Scientist: The target is a flavin-dependent thymidylate synthase from unclassified Candidatus Dependentiae.

Target sequence: MHKKLDPLKDNLSLVELVRISGNDLDIVNAARVCYGHQSETITDRDEKLIKYLLVNKHTSPFEHNQISFKIKAPLFVVRQWMRHRVGVSYNEISGRYSVSPLDFYVPQKLRTPDAVNKQGSNAAELKNEKELLAQYKKTIESSANTYKELLENGVARELARCVLPLCTYTEFIFTCNLVSLMHFLSLRLDKHAQWEIQQYSQSMLDLAKPHFPVSLALYEELKINNQI

Starting minibinder: SEEEEEVLEEIEEVAEDLEDVAEGDGAAEHFAELVRNFIRHARNGSSFAIDTFFDGGLPFLQEMKSDNEEAQELMKDLIELLERFRELYKNQ

A model of the two together, with the target as the first chain:
Amino acid sequence: MHKKLDPLKDNLSLVELVRISGNDLDIVNAARVCYGHQSETITDRDEKLIKYLLVNKHTSPFEHNQISFKIKAPLFVVRQWMRHRVGVSYNEISGRYSVSPLDFYVPQKLRTPDAVNKQGSNAAELKNEKELLAQYKKTIESSANTYKELLENGVARELARCVLPLCTYTEFIFTCNLVSLMHFLSLRLDKHAQWEIQQYSQSMLDLAKPHFPVSLALYEELKINNQI
Amino acid sequence: SEEEEEVLEEIEEVAEDLEDVAEGDGAAEHFAELVRNFIRHARNGSSFAIDTFFDGGLPFLQEMKSDNEEAQELMKDLIELLERFRELYKNQ
Repeated sequence: MHKKLDPLKDNLSLVELVRISGNDLDIVNAARVCYGHQSETITDRDEKLIKYLLVNKHTSPFEHNQISFKIKAPLFVVRQWMRHRVGVSYNEISGRYSVSPLDFYVPQKLRTPDAVNKQGSNAAELKNEKELLAQYKKTIESSANTYKELLENGVARELARCVLPLCTYTEFIFTCNLVSLMHFLSLRLDKHAQWEIQQYSQSMLDLAKPHFPVSLALYEELKINNQI
Repeated sequence: SEEEEEVLEEIEEVAEDLEDVAEGDGAAEHFAELVRNFIRHARNGSSFAIDTFFDGGLPFLQEMKSDNEEAQELMKDLIELLERFRELYKNQ
């Protein structure tokens, strides 16, 4: 059973499903609270109910669950991520004042503004990408060395970390319910969202989908078709 | 259409009557809320929302029951009116 994914494919990034409670049946039975009735399995009628609830934004039945992920992501990704404050919780695991080892995100490709805008099939490529990536890595090494030196000379960790680049990885626990998760995915799977956060978003969807297969498959279909 | 709007007005009137008798009755209050939401979608002309309501929402409403006899009769009346709207809507 896969509980871990490497969304940036660098053997450093992480989305790990830590805890999950609830399923599609809980959602359907929550919607039917007035009946005292409980289904044993999801039927075609239940699928149509879930679709109706999603389309009509009757989200309260989808709150009856909890999903927690362990996330390892670069700081510049986390800045986008932590703008989500409603219906979610964050716990820093460790490494707020990490000394060693530090992990850093190095993009496999340096994207250009033209690639982001998708101005057709002839988006410009960087002619000197290899040299720019080398400079990128050199800056990381210099920053990490300065951080280490500051700590060795007794500088407080909160000041020393100011020399670390935004591509520095950090770890946290992200806890949500299916409503909050779908809201996050709606904003962060969008092709105009930051590319890196899209990868994390897809990983969270992939890990959650086996536990809510009807709800999340319908969510995906409706979102792709711009129906929610 | 003019006929569709006339039926929606009847649905709205019966839904208001249901709200008046549904105080403290969670099923009847929820039923009325869902009907109000349908009316908004129907007036906004969202065919996808209308189709989805009839496919998944109406059967759900048909499952709901109230111990309040007056509320139950109004819910039954609303189901009949919603099915009448469905017929008009499908024939357009």

Colleague: All structures and outcomes here are computed predictions, with no binding measured.

Scientist: The first mutant carries F60->W and E63->R. Binder F60 rests against target A31, R32, Y35 and L49, while E63 forms salt bridges with R32 and R45. What happens?

Colleague: The pair is predicted to be very damaging. W60 reaches target Y52 and L53 and hydrogen-bonds to the A31 backbone, but R63 puts a positive charge beside both target arginines. Repulsion probably contributes, though the tryptophan may share the blame.

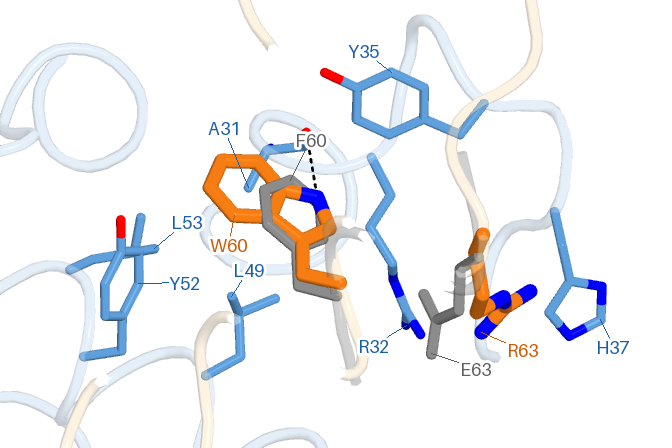
F60->W and E63->R near target A31, R32 and Y35, with old side chains gray, new ones orange and target residues blue. Only one of the repeated predictions is pictured each time, with dashes for its possible hydrogen bonds; the text counts only contacts that most of the models share.

Scientist: What about G56->N, G57->E and E63->D? Both glycines graze target Y52, G56 also skims K48 and L49, and E63 has its arginine partners.

Colleague: This ranks far worse, and the model cannot place the binder reliably. Side chains may not fit where the glycines face the target, and the shorter aspartate may struggle to reach the arginines.

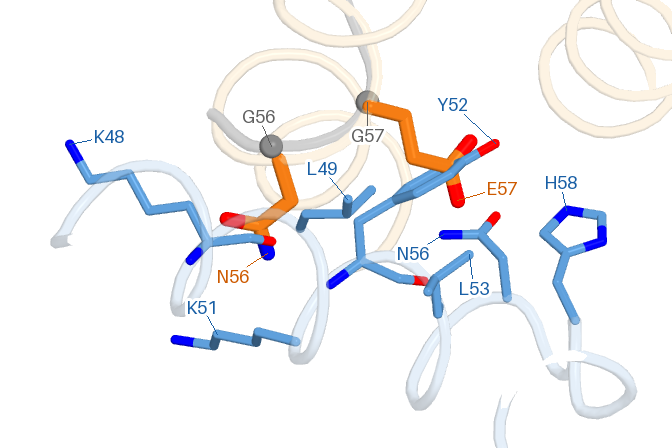
G56->N and G57->E, laid onto the baseline's pose, near target K48, L49 and Y52.

Scientist: Next come A49->L, F53->I and K65->Q. Binder F53 leans on target Y52, while A49 and K65 only brush V55 and Y35, respectively.

Colleague: The mutant ranks worse. L49 now packs against target V55 and I53 keeps Y52, but binder D55 loses its salt bridge to K48, and T52 trades packing on Y52 for a hydrogen bond to N56. The reshaped side chains may shift how this helix sits.

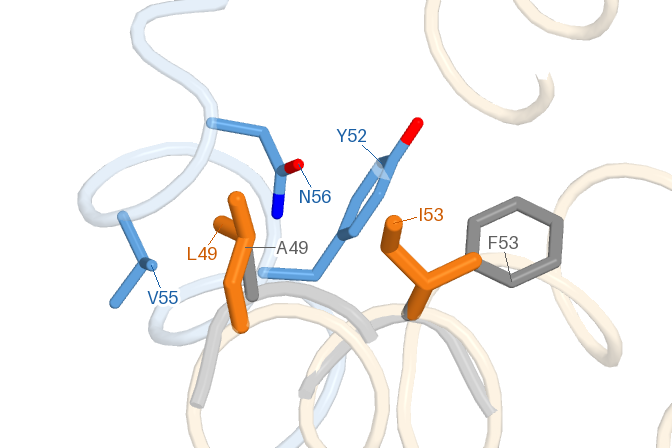
F53->I and A49->L beside target Y52, V55 and N56.

Scientist: And F48->M with D55->E? Binder F48 lies against target K51, V55, L222 and Q227, and D55 pairs with K48.

Colleague: These are predicted to be tolerated, ranking about level, and the baseline stays. M48 keeps target V55 and Q227, E55 hardly reaches K48, and binder T52 gains a hydrogen bond to N56. Methionine seems an adequate hydrophobic substitute, and the salt bridge looks dispensable here.

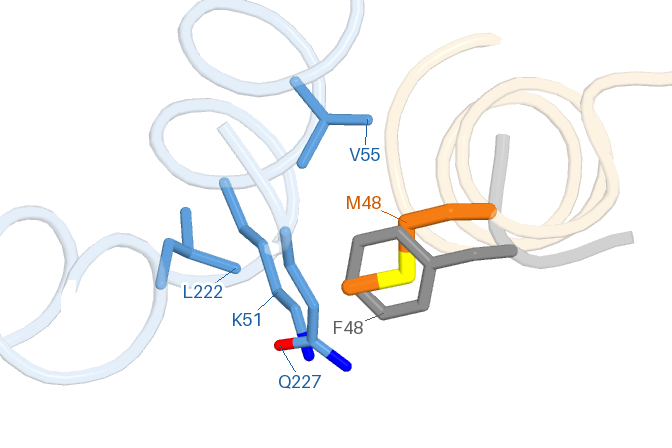
F48->M among target K51, V55, L222 and Q227.

Scientist: Take T52->I, D55->S and P59->T. Binder T52 sits against target K51, Y52 and V55, D55 pairs with K48, and P59 just meets R45.

Colleague: The prediction is heavy damage. I52 keeps the same neighbors and T59 leans on target R45, but S55 scarcely touches K48, and binder F48 loses K51. Losing the acid or the proline's rigidity could matter, but the three effects cannot be separated.

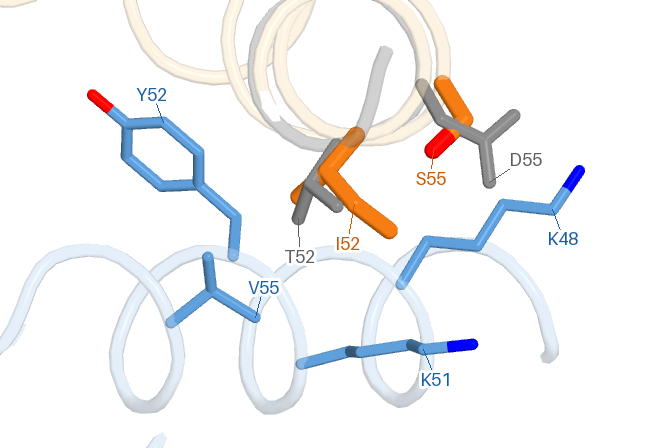
T52->I and D55->S facing target K48, K51, Y52 and V55.

Scientist: How do F48->D, F53->Y and G57->Q fare? The phenylalanines cover the target's V55 and L222 patch and Y52, respectively, and G57 grazes Y52.

Colleague: They rank far worse, with no dependable binding pose. Aspartate is costly to strip of water against a hydrophobic patch, making it a plausible culprit, although glutamine could also crowd target Y52.

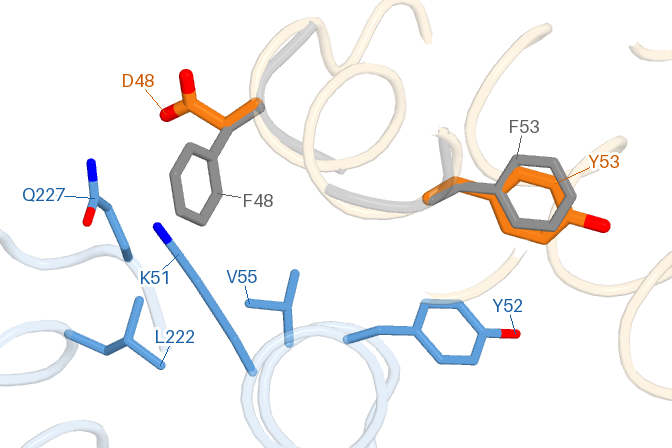
F48->D and F53->Y, laid onto the baseline's pose, near target Y52, V55 and L222.

Scientist: Consider N37->D, G57->A and F60->E. Binder N37 hydrogen-bonds to target N56 and H58, G57 skims Y52, and F60 contacts A31, R32, Y35 and L49.

Colleague: The ranking is essentially unchanged, so none is carried forward. D37 hydrogen-bonds to target Y52 and H58, and A57 packs against Y52. E60 forms salt bridges with R32 and R45 and a hydrogen bond to Y35. Meanwhile, binder D55 and E63 lose their bridges to K48 and R32, respectively, so gains and losses may cancel.

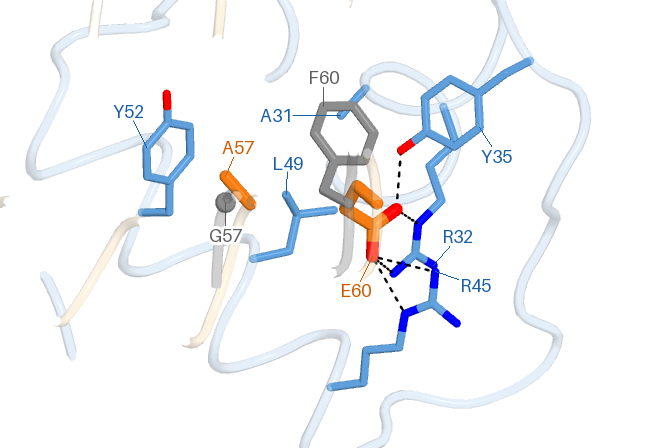
F60->E and G57->A near target R32, Y35, R45 and Y52.

Scientist: Then G26->A, F48->H and G56->S? Binder G26 has no lasting target contact, F48 covers the V55 and L222 patch, and G56 skims K48, L49 and Y52.

Colleague: That set is predicted to be severely damaging, leaving the binder's position uncertain. Histidine is aromatic but much more polar than phenylalanine, and even serine may be too large at binder position 56.

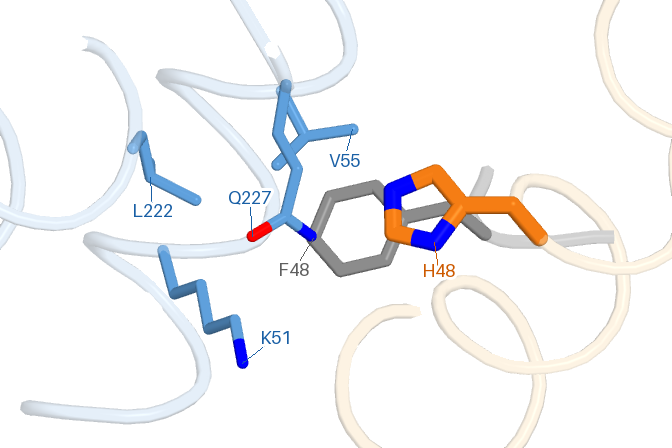
F48->H beside target K51, V55, L222 and Q227.

Scientist: Suppose we combine N37->D and T52->I. The asparagine hydrogen-bonds to target N56 and H58, and the threonine touches K51, Y52 and V55.

Colleague: This is predicted to be advantageous and becomes the baseline. D37 keeps the bond to target H58, and I52 keeps all three neighbors, though binder F48 loses K51. Isoleucine is branched like threonine but lacks the hydroxyl, which may suit this largely nonpolar surface. Neither substitution appears alone, so the credit belongs to the pair.

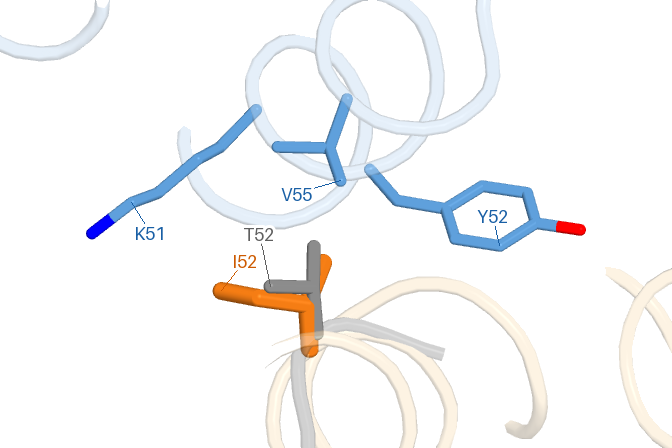
T52->I against target K51, Y52 and V55.

Scientist: On that baseline, what do E33->I and G57->M do? Binder E33 brushes target H58, and G57 brushes Y52.

Colleague: They rank far worse. I33 makes no steady contact, while M57 reaches target Y35 and Y52. Binder H30 and F60 pick up C34 and R45, but L34 loses H58, I52 loses V55 and F60 loses A31. The long methionine may wedge the surfaces out of alignment.

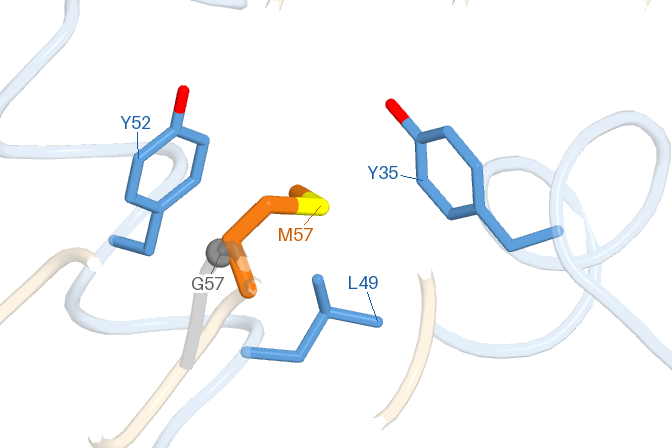
G57->M near target Y35, L49 and Y52.

Scientist: Now L34->M, D37->L and G57->I. Binder L34 rests on target Y52 and H58, D37 hydrogen-bonds to H58, and G57 lies just by Y52.

Colleague: The predicted damage is large, and no trustworthy pose emerges. Leucine cannot supply the aspartate's hydrogen bond, and isoleucine adds bulk beside target Y52. Either could contribute, and the methionine's role is unclear.

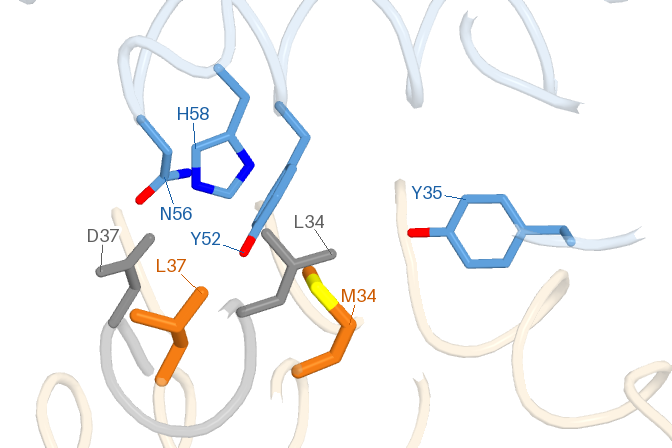
L34->M and D37->L near target Y35, Y52, N56 and H58.

Scientist: What of H41->N, G57->M and P59->G? Binder H41 hydrogen-bonds to target N56, G57 grazes Y52, and the P59 backbone bonds to R45.

Colleague: This mutant ranks well below the baseline. Both hydrogen bonds survive, and M57 packs against target Y52. As with the previous M57 mutant, binder L34 loses H58 and F60 loses A31, suggesting a similar displacement. Glycine may also loosen the helix.

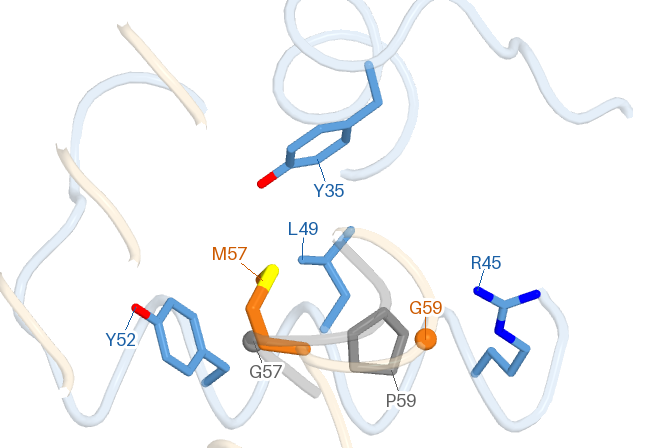
G57->M and P59->G near target Y35, R45, L49 and Y52.

Scientist: And G56->V with D67->S? Binder G56 lightly touches target K48, L49 and Y52, while D67 sits in a loop without steady target contact.

Colleague: Together they are predicted to be strongly damaging, and the binder finds no convincing placement. Every mutant replacing G56 has had this result, always alongside other substitutions. I infer that the helix passes too close to the target for a side chain there.

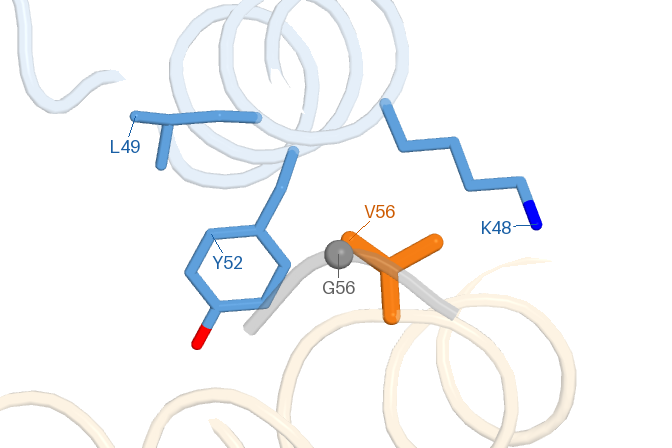
G56->V facing target K48, L49 and Y52.

Scientist: How about E33->I, S46->N and F60->E? Binder E33 skims target H58, S46 makes no steady contact, and F60 now rests on A31, R32 and L49.

Colleague: This ranks better, and all three join the baseline. E60 bridges target R32 and R45, hydrogen-bonds to Y35, and packs against Y35 and L49. Binder D37 gains a hydrogen bond to Y52 and H30 meets C34, while E63 gives up R32 and L34 loses H58. I33 and N46 add no real contact, so an acid between two arginines is the likeliest explanation. It remains unproven, since the earlier E60 mutant only matched its baseline.

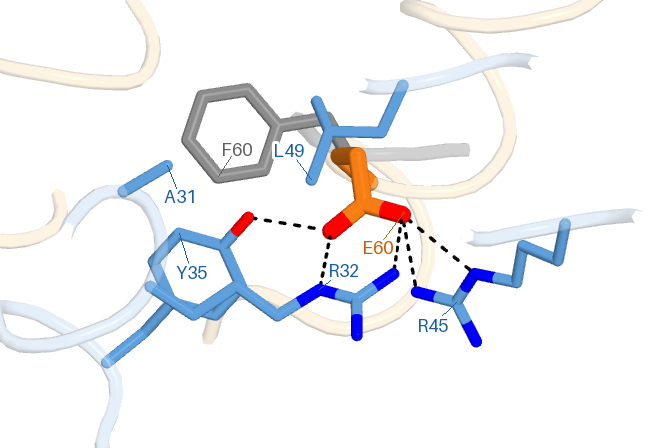
F60->E among target A31, R32, Y35, R45 and L49.

Scientist: From there, what follows from N44->Q and P59->G? Binder N44 has no persistent target contact, and the P59 backbone hydrogen-bonds to target R45.

Colleague: The ranking is far worse, with no reliable pose. Proline restricts the backbone whereas glycine frees it, so the stretch presenting binder E60 and E63 may lose its shape. That would fit the poor showing of the other mutants lacking P59, though Q44 cannot be excluded.

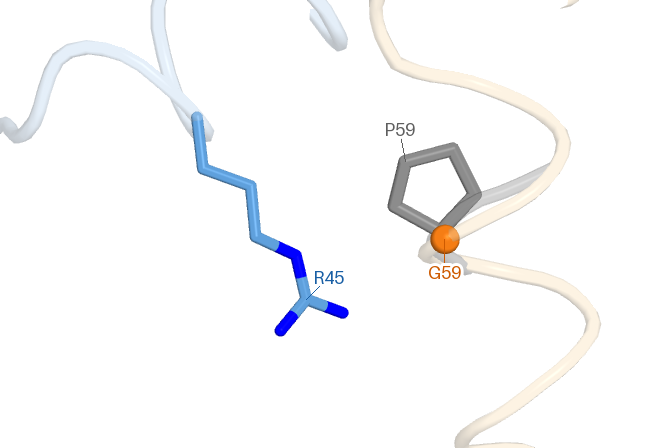
P59->G, laid onto the baseline's pose, beside target R45.

Scientist: Then G57->I and E63->W? Binder G57 grazes target Y52, and E63 forms a salt bridge with R45.

Colleague: These are predicted to be damaging. I57 packs against target Y52, and W63 spreads across R32, Y35, H37 and R45, but the salt bridge is gone. The added surface apparently fails to offset the lost charge pairing, crowding at position 57, or both.

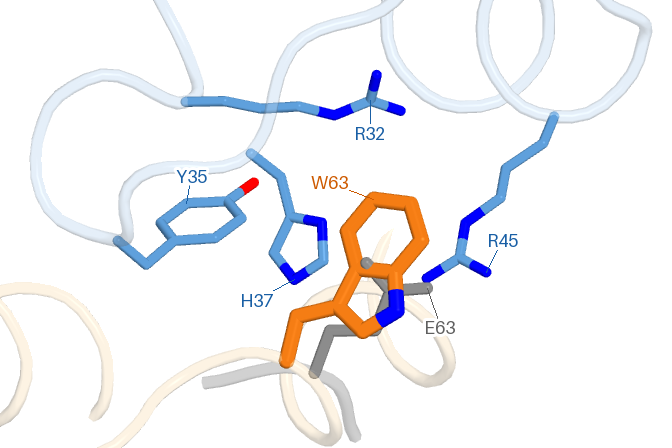
E63->W among target R32, Y35, H37 and R45.

Scientist: Which design comes out best overall?

Colleague: The one carrying E33->I, N37->D, S46->N, T52->I and F60->E. It ranks better than the start, and its interface is predicted with confidence.

Final sequence: SEEEEEVLEEIEEVAEDLEDVAEGDGAAEHFAILVRDFIRHARNGNSFAIDIFFDGGLPELQEMKSDNEEAQELMKDLIELLERFRELYKNQ

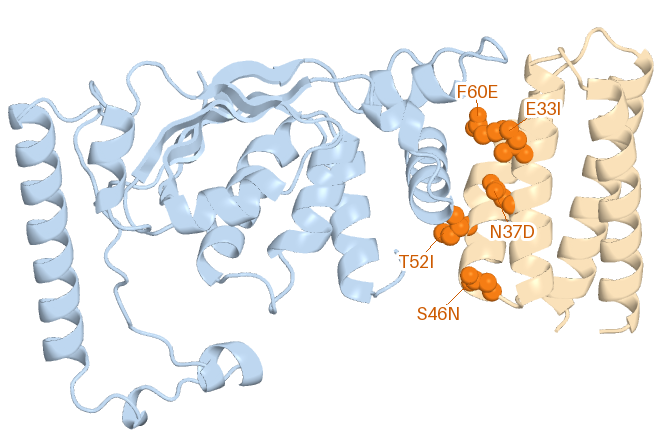
The final complex, with the target pale blue, the binder pale orange and side chains that differ from the start as orange spheres.

Scientist: What does this target want from a binder?

Colleague: The predictions favor hydrophobic side chains on the binder's third helix: F48 against target V55, L222 and Q227, I52 against K51, Y52 and V55, and F53 against Y52. Methionine is tolerated at 48, whereas mutants with aspartate or histidine there lose their pose.

Further along, they favor glutamates at binder 60 and 63, facing the target's R32 and R45, with proline kept at 59. On the second helix, they favor hydrogen-bonding groups, with D37 meeting target Y52 and H58, and H41 meeting N56. Binder H30, L34, D55 and M64 supply further packing.

They disfavor replacing binder G56, putting anything larger than alanine at 57, or giving up the glutamate at 63. Because every mutant combines substitutions, these preferences are inferences, and whether any design really binds remains unknown.